Biochemist: This site on an acyl-CoA thioester hydrolase from Jiangellaceae mixes valine-rich strands with charged and polar groups. How does a minibinder cover the greasy surface while compensating the polar groups for the water they lose?

The target is: MRHVYECSVRFDDLDAFGHVNNVTFAEYLQEARVDFAHRQLTTSGETPHEGSVVVHQSIDYLAPVPFRTEPLHVEVWVTRVGTTSFEVAYEVKDESTLFARATGVLVAFDVRSNTPRPVSPAEREVLERFHEPPT

The starting binder is: GESLEERIRRDAREQLARMRRRDPELRSLTRVEEGEIQPAVSDGGRLFRVVPFSLRDDDRSASVYVLFDAEGRFIAAVAEEN

Co-folded model of the target and the binder:
């Protein structure tokens, strides 16, 4: 299944041409990822906001986003779960248009020791529920 | 002297070599490409630098991410088979 984050477009997100600039797309992905962690991983009794590092991210910009009052939908799902890392995919879209597609690699982290750690059993259970194999 | 970035790249290559000496699966992937240093931020807001490597042969590939703190101190190296 996919996690859906409703993302507002703010006027300050726009570049001089009136479209969401590329840096802001990465911020939308981060917001969606944080929302996923808080709503799905935290309810499992884990504290995921301190537990990962994004070590790789790619974004394909497919269509410009002008200013709009309707939120964007940022879908997040899991494409691979490893021992200490997992991969996610994203789509930034509305009902008619796909604006961006992205991927990320996250390393599970122990914030106290500042080192990688295994994905916990509770985290793995949640990540597997949101798993869709890559196409 | 050597810049911070040059030191990070040198240390990352050493860590990759160390990792490959201990792991026959990584050692068998003989095509090695070093990527650009990437900034990274943990969920808690801590800053990192990442040196990515792509390792491959005809059939298989792996990624290695070597993580450093903001001062350029080595933190960890992580391998994932693709």
């Amino acid at each position: 299944m996919r996690h859906v984050y409703e993302c507002s477009v703010r006027f300050d997100d726009l570049d001089a041409f009136g479209h969401v600039n590329n840096v802001t797309f990465a911020e939308y992905l981060q917001e969606a990822r944080v929302d996923f962690a808080h709503r799905q991983l935290t309810t499992s009794g884990e504290t995921p906001h301190e537990g990962s590092v994004v070590v790789h991210q790619s974004i394909d910009y497919l269509a410009p986003v002008p200013f709009r009052t309707e939120p964007l939908h940022v879908e997040v799902w899991v494409t691979r779960v490893g021992t200490t890392s997992f991969e996610v995919a994203y789509e930034v879209k509305d009902e008619s248009t796909l604006f961006a597609r992205a991927t990320g690699v996250l390393v599970a982290f122990d914030v106290r020791s500042n080192t990688p750690r295994p994905v916990s059993p509770a985290e793995r259970e949640v990540l597997e529920r949101f798993h869709e194999p890559p196409t | 002297g050597e810049s911070l970035e040059e030191r990070i790249r040198r240390d990352a290559r050493e860590q990759l070599a160390r990792m490959r000496r201990r792991d026959p699966e990584l050692r068998s992937l003989t095509r090695v490409e070093e990527g650009e240093i990437q900034p990274a931020v943990s969920d808690g807001g801590r800053l990192f630098r990442v040196v990515p490597f792509s390792l491959r042969d005809d059939d298989r590939s792996a990624s290695v991410y070597v993580l450093f703190d903001a001062e350029g101190r080595f933190i960890a190296a992580v391998a994932e088979e693709n």

Structural biologist: We can follow swaps in the binder, comparing each variant with the incumbent, the best design so far. The complexes are modelled and the outcomes are predicted from them, so nothing here is measured.

Biochemist: Binder V41, in strand 2, grazes target V53 and V54. Does V41I cost us any binding?

Structural biologist: No, predicted binding holds. Isoleucine only skims the same valines, so its extra carbon seems to add little. We keep the starting design.

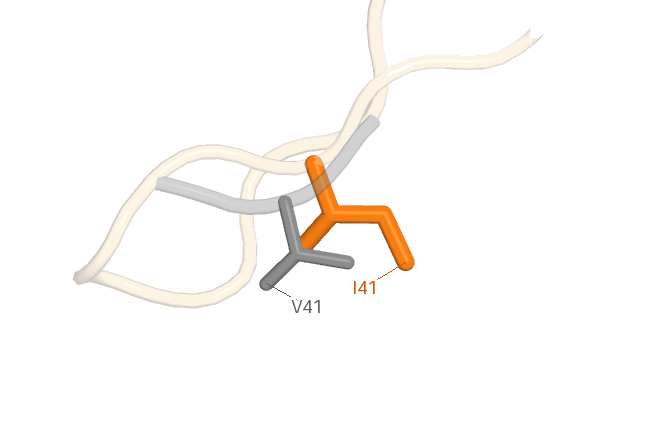
V41I, with the old side chain gray and the new one orange; target residues, blue in close-ups, are too distant to appear here. Each close-up shows one of several predicted models, with close polar atoms joined by dashes; the description keeps to bonds found in a majority of the models.

Biochemist: Binder S28, in helix 2, has no lasting target contact. Is it correct to say that S28P outperforms the incumbent?

Structural biologist: No, predicted performance is on par. Proline does not engage the target either, and serine stays.

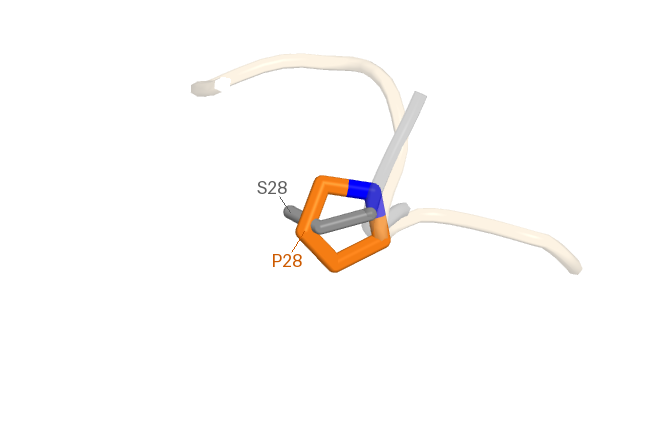
S28P, with no target residue near enough to draw.

Biochemist: Binder S42, in strand 2, brushes target S52 and V53. How does S42H affect the favourability of binding?

Structural biologist: It is predicted to be about the same. Histidine hydrogen-bonds to the target's E50 backbone and rests against E50, V53 and V111, but binder D43 loses its backbone bond to target S52. Gain and loss may cancel, and the incumbent stands.

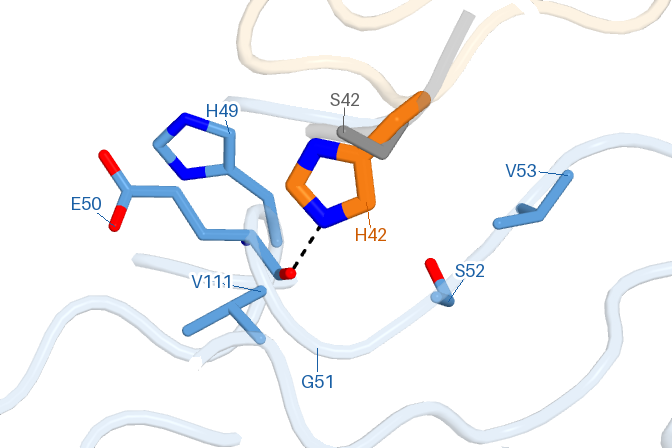
S42H beside target E50, S52, V53 and V111.

Biochemist: Binder loop residue D43 hydrogen-bonds to target S52, binder V50 in strand 3 lies against target V55, and the binder's terminal N82 grazes target R80. Does D43L/V50M/N82Q cost us anything?

Structural biologist: Yes, predicted binding weakens, and we discard the variant. It cannot be placed reliably on the target, so there are no new contacts to interpret, and no single swap can be blamed.

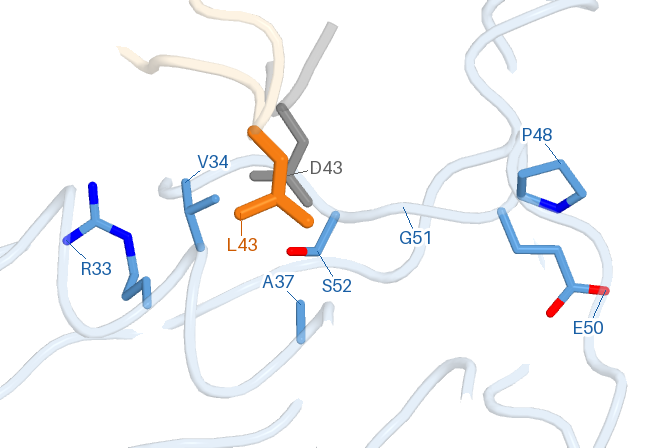
D43L, with target R33, V34, E50 and S52.

Biochemist: Binder V78, in strand 5, sits against target V107 and P116. Does V78K outperform the incumbent?

Structural biologist: No, it is predicted to underperform, so valine stays. The binding arrangement becomes uncertain. Plausibly, lysine's charge is costly to strip of water against such a nonpolar patch.

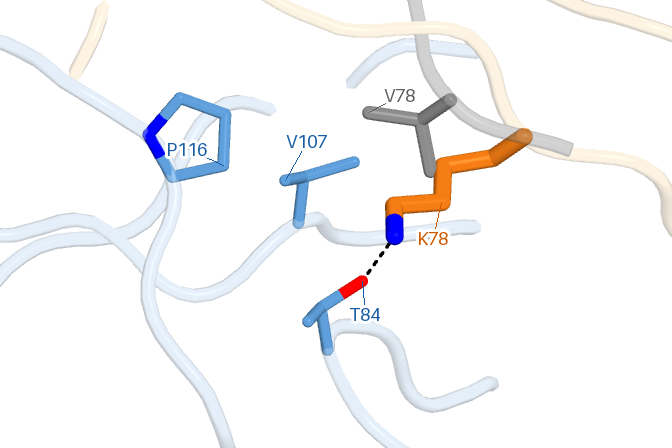
V78K near target T84, V107 and P116.

Biochemist: Binder A40, in strand 2, lightly touches target V53 and V54. What does A40G do to the favourability of binding?

Structural biologist: It goes up in the prediction, making this the incumbent. Glycine only grazes target V54, but binder V41 gains a backbone-to-backbone hydrogen bond with that residue. Binder Q38 also bonds to target H56, while binder L67 leaves target F109. Removing the methyl may let the strands settle together and pair.

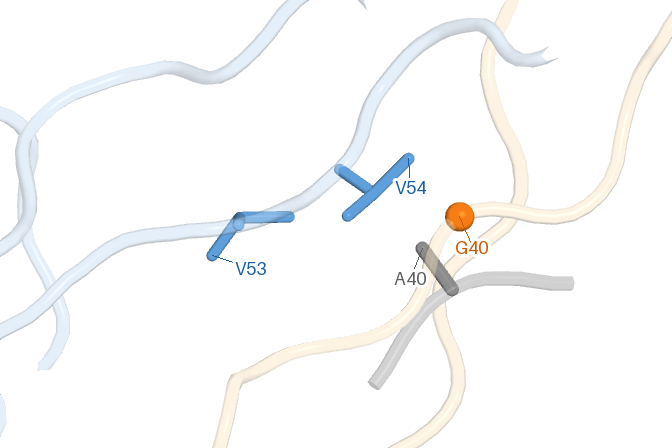
A40G beside target V53 and V54.

Biochemist: Binder E80, in strand 5, now makes a salt bridge with target R80 and a hydrogen bond with target S85, but lies against the like-charged target E87. Does E80Y cost us binding?

Structural biologist: Yes, modelled binding drops, so glutamate stays. Tyrosine leans on target E87 and V105, and binder Y65 gains contact with target H56. That packing apparently cannot repay the lost polar bonds, even with the repulsion relieved.

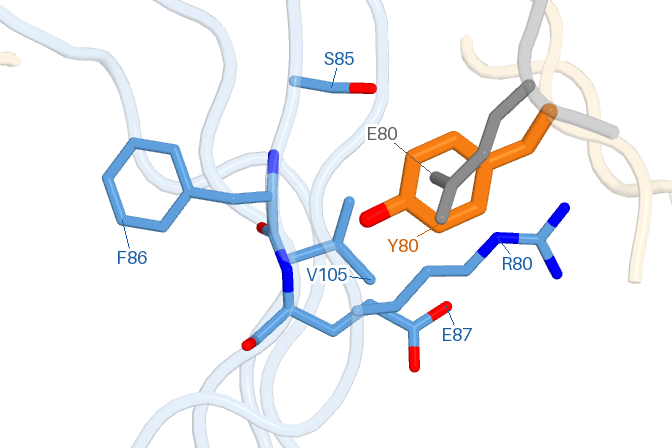
E80Y among target R80, S85, E87 and V105.

Biochemist: Binder P52, in strand 3, has no consistent target contact. Would P52R outperform the incumbent?

Structural biologist: Yes, it is predicted to, and we carry it forward. Arginine lies against target H56, which loses its bond to binder Q38. The new packing may help, as may replacing proline, which fits poorly in most strands.

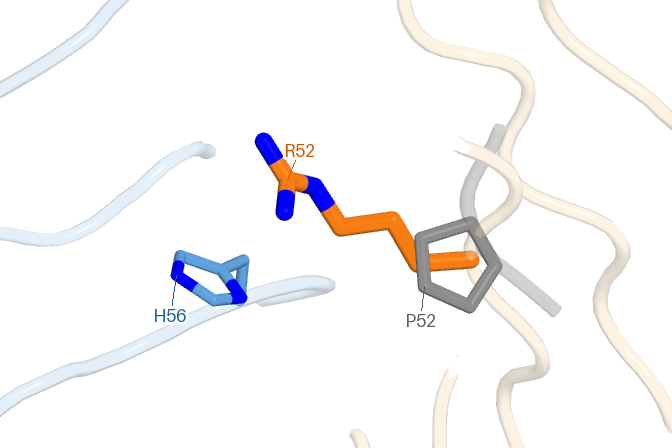
P52R beside target H56.

Biochemist: Binder E80 still bonds to target R80 and S85. How is the favourability of binding affected by E80L?

Structural biologist: It is computed to go down, and the incumbent stands. Leucine touches target R80 and V105, but its side chain cannot hydrogen-bond, which is the likely cost. Binder N82 gains a bond to target R80, while binder V41 and R52 lose their packing against target V54 and H56, respectively.

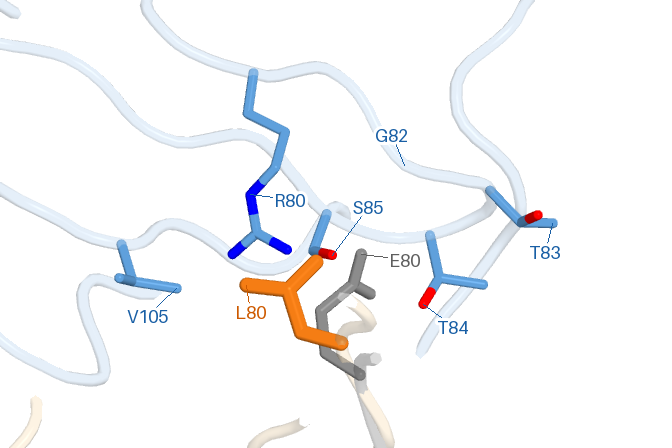
E80L with target R80, S85 and V105.

Biochemist: Binder S28 still makes no regular target contact. Does S28P cost anything on this incumbent?

Structural biologist: No cost is predicted. Proline again finds no partner, suggesting that this position matters little to the interface. We retain serine.

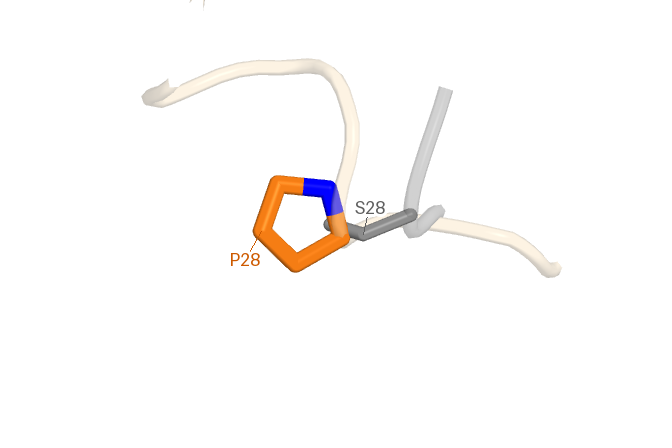
S28P, without any target residue in drawing range.

Biochemist: Binder R46 in strand 3 hydrogen-bonds to target N114, binder L67 in strand 4 touches target V55, and binder E80 holds target R80 and S85. Is it correct that R46Q/L67I/E80L outperforms the incumbent?

Structural biologist: No, it underperforms in the prediction and is dropped. Glutamine hardly reaches target N114, isoleucine meets target V55 and V107, and leucine rests on target R80. Binder N82 again bonds to target R80, and binder V41 loses packing with target V54. E80L was unfavourable alone and probably contributes, but the other swaps cannot be judged separately.

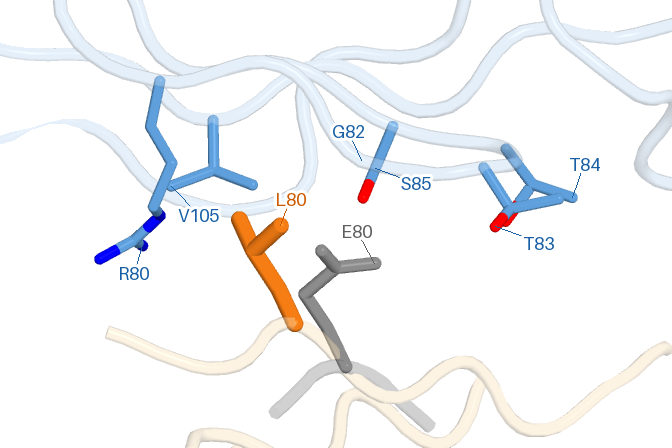
E80L within R46Q/L67I/E80L, near target R80, S85 and V105.

Biochemist: Binder V41 pairs with and rests against target V54, binder S42 skims target S52 and V53, and binder E80 keeps its partners. How does V41S/S42N/E80N affect favourability?

Structural biologist: It goes up in the model, giving a new incumbent. Serine keeps the backbone bond to target V54, binder N42 contacts target E50, and binder N80 hydrogen-bonds to target R80, S85 and E87. Binder D43 trades its bonds to target S52 for a hydrogen bond to target Q30 and a salt bridge to target R33. A neutral amide both donates and accepts hydrogen bonds, which may suit the mixed charges around binder position 80, though no swap can take sole credit.

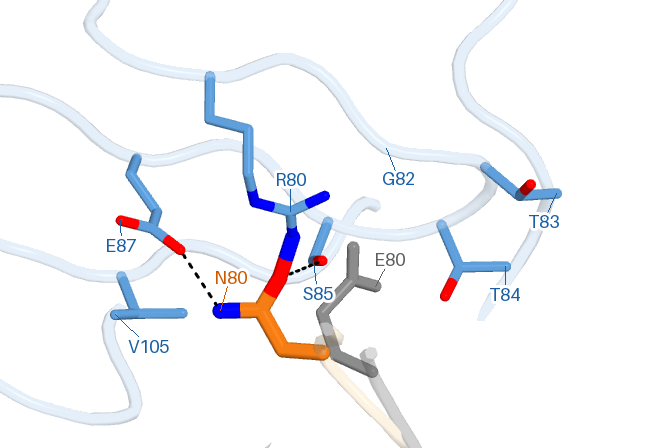
E80N among target R80, S85 and E87.

Biochemist: With binder N80 bonded to target R80, S85 and E87, does N80L cost us anything?

Structural biologist: Yes, predicted binding falls, so asparagine stays. Leucine merely rests against target S85. As with the earlier leucine and tyrosine, packing seems a poor substitute for these polar bonds.

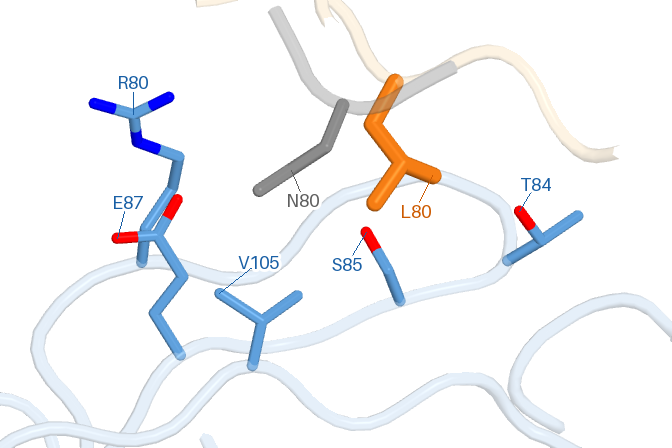
N80L with target R80, S85 and E87.

Biochemist: Binder S63, in strand 4, lacks a persistent target contact. Does S63D outperform the incumbent?

Structural biologist: No, computed performance is level, and we keep serine. Aspartate finds no partner either, so its charge probably stays in water.

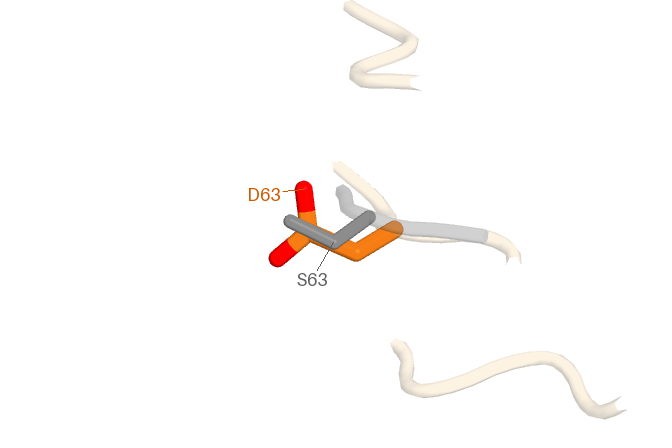
S63D, with no target residue close enough to show.

Biochemist: Binder S41 pairs through its backbone with target V54. What happens to favourability with S41I?

Structural biologist: It is predicted to rise, and this becomes the incumbent. The pairing persists, and binder N42 gains hydrogen bonds to the target backbone at E50 and S52. Binder D43 shifts its packing from target Q30 to V34, while binder R46 and L67 lose packing against target N114 and F109. Beta-branched isoleucine may steady the strand better than serine. Valine is also beta-branched, which would explain why V41I changed little.

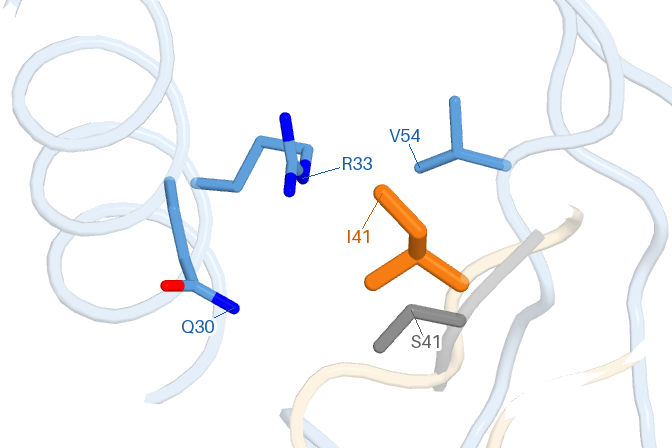
S41I near target Q30, R33 and V54.

Biochemist: Binder N42 now bonds to the backbone of target E50 and S52 and lies against E50. Does N42S cost us binding?

Structural biologist: Yes, the predicted loss is large, so asparagine stays. Serine only brushes target S52 and V53. Binder D43 returns to target S52, abandoning target Q30, R33 and V34. The amide seems to reach backbone groups that serine cannot, and may position the neighbouring loop.

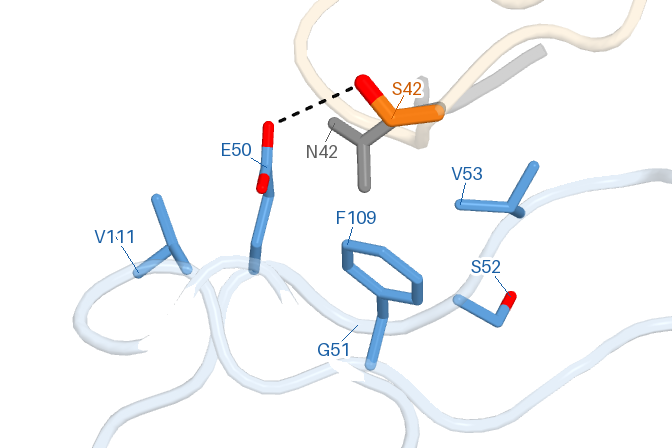
N42S beside target E50, S52 and V53.

Biochemist: Binder I75, in strand 5, rests against target N114. Is it correct to say that I75W outperforms the incumbent?

Structural biologist: No, it is predicted to do far worse and is discarded. Tryptophan spreads over target V53, F109, N114, T115 and P116 and bonds to the N114 backbone, yet binder V78 loses target P116. The bulky ring may disturb the neighbouring fit, although the contacts alone do not explain so large a drop.

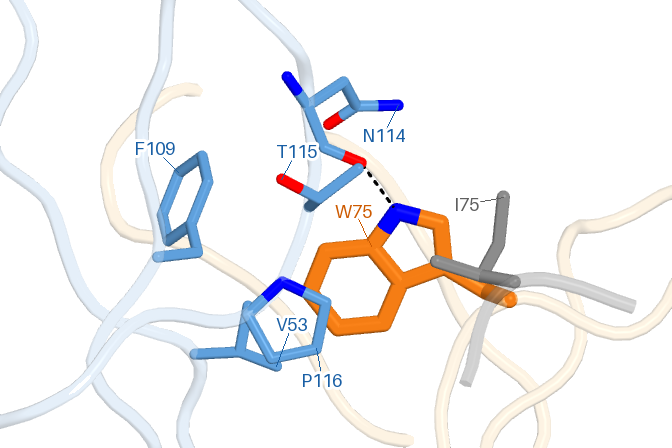
I75W among target V53, F109, N114, T115 and P116.

Biochemist: Binder F48 in strand 3 covers target V53 and F109, binder I75 touches target N114, and binder N82 grazes target R80. How does F48Y/I75V/N82E affect favourability?

Structural biologist: It goes up in the prediction, and all three swaps are kept. Tyrosine preserves the ring's packing and adds a hydrogen bond to target N114, which valine still touches. Glutamate only skims target E87, and binder R46 gains a bond to the target's V111 backbone. The added hydrogen bonds are a plausible cause, but no swap is tested alone.

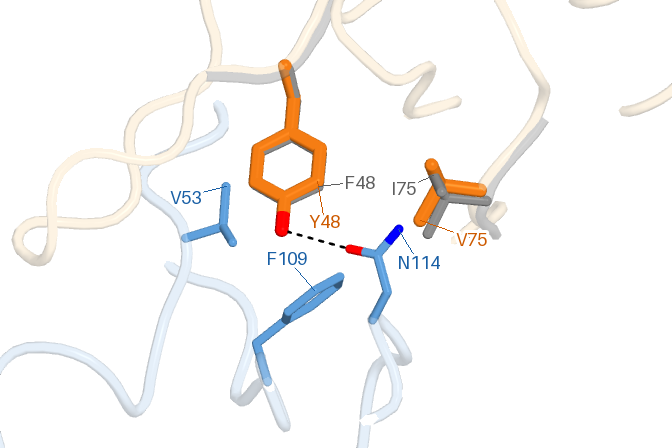
F48Y and I75V with target V53, F109 and N114.

Biochemist: Binder loop residue G44 lightly contacts target H49 and E50. Does G44Q cost us anything?

Structural biologist: Yes, predicted binding falls sharply, so glycine stays. Glutamine just grazes target V111. Binder N42 loses its hold on target E50 and S52, and binder D43 bonds to target S52 again. The loop probably needs glycine's small size or backbone freedom to place the asparagine.

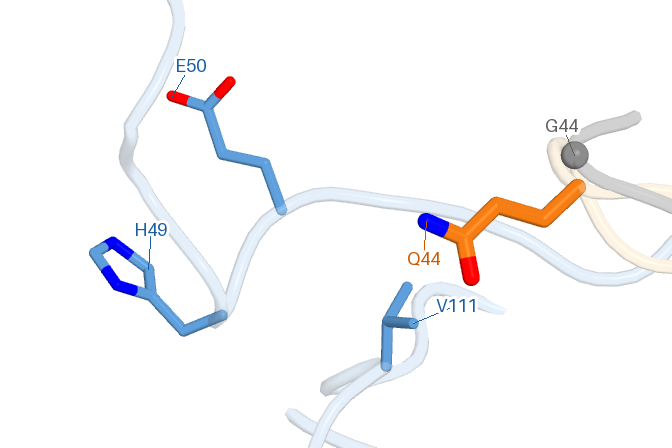
G44Q near target H49, E50 and V111.

Biochemist: Which design comes out best overall?

Structural biologist: The one carrying A40G/V41I/S42N/F48Y/P52R/I75V/E80N/N82E relative to the start. It is predicted to bind far better than the starting design, with a confidently modelled interface.

Its sequence is: GESLEERIRRDAREQLARMRRRDPELRSLTRVEEGEIQPGINDGGRLYRVVRFSLRDDDRSASVYVLFDAEGRFVAAVANEE

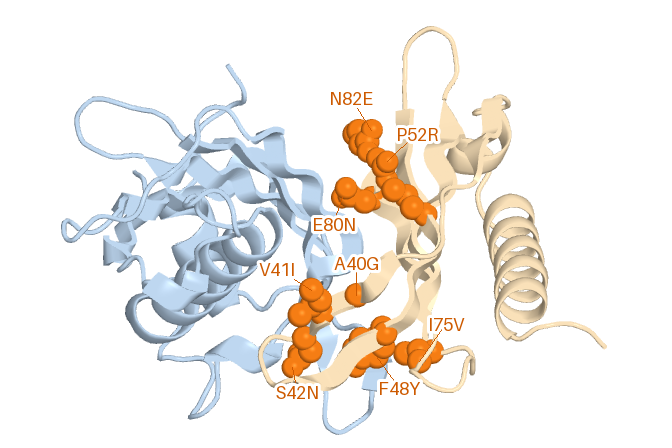
The whole final complex, with the target pale blue, the binder pale orange and side chains that differ from the start as orange spheres.

Biochemist: So what does this target want from a binder?

Structural biologist: The predictions favour a nonpolar centre of aliphatic and aromatic side chains. Binder Y48, V50, Y65 and L67 cover target V53, V55, V105 and F109, while binder A76 and V78 meet the patch formed by target V107 and P116. Alongside, binder R52 lies against target H56.

They also favour backbone pairing with target V54, supported by glycine at binder position 40 and a beta-branched residue at 41. Next come an asparagine at 42 to hydrogen-bond to the backbone of target E50 and S52, an aspartate at 43 facing target Q30 and R33, and a glycine at 44. Elsewhere, the best design offers target R80, S85 and E87 a compact amide at binder position 80, and gives target N114 hydrogen bonds from binder R46 and Y48.

In the binder, the predictions disfavour lysine at 78 and leucine or tyrosine at 80. They argue most strongly against serine at 42 once the asparagine's bonds have formed, glutamine at 44, and tryptophan at 75, where a modest aliphatic side chain fares better despite touching less of the target.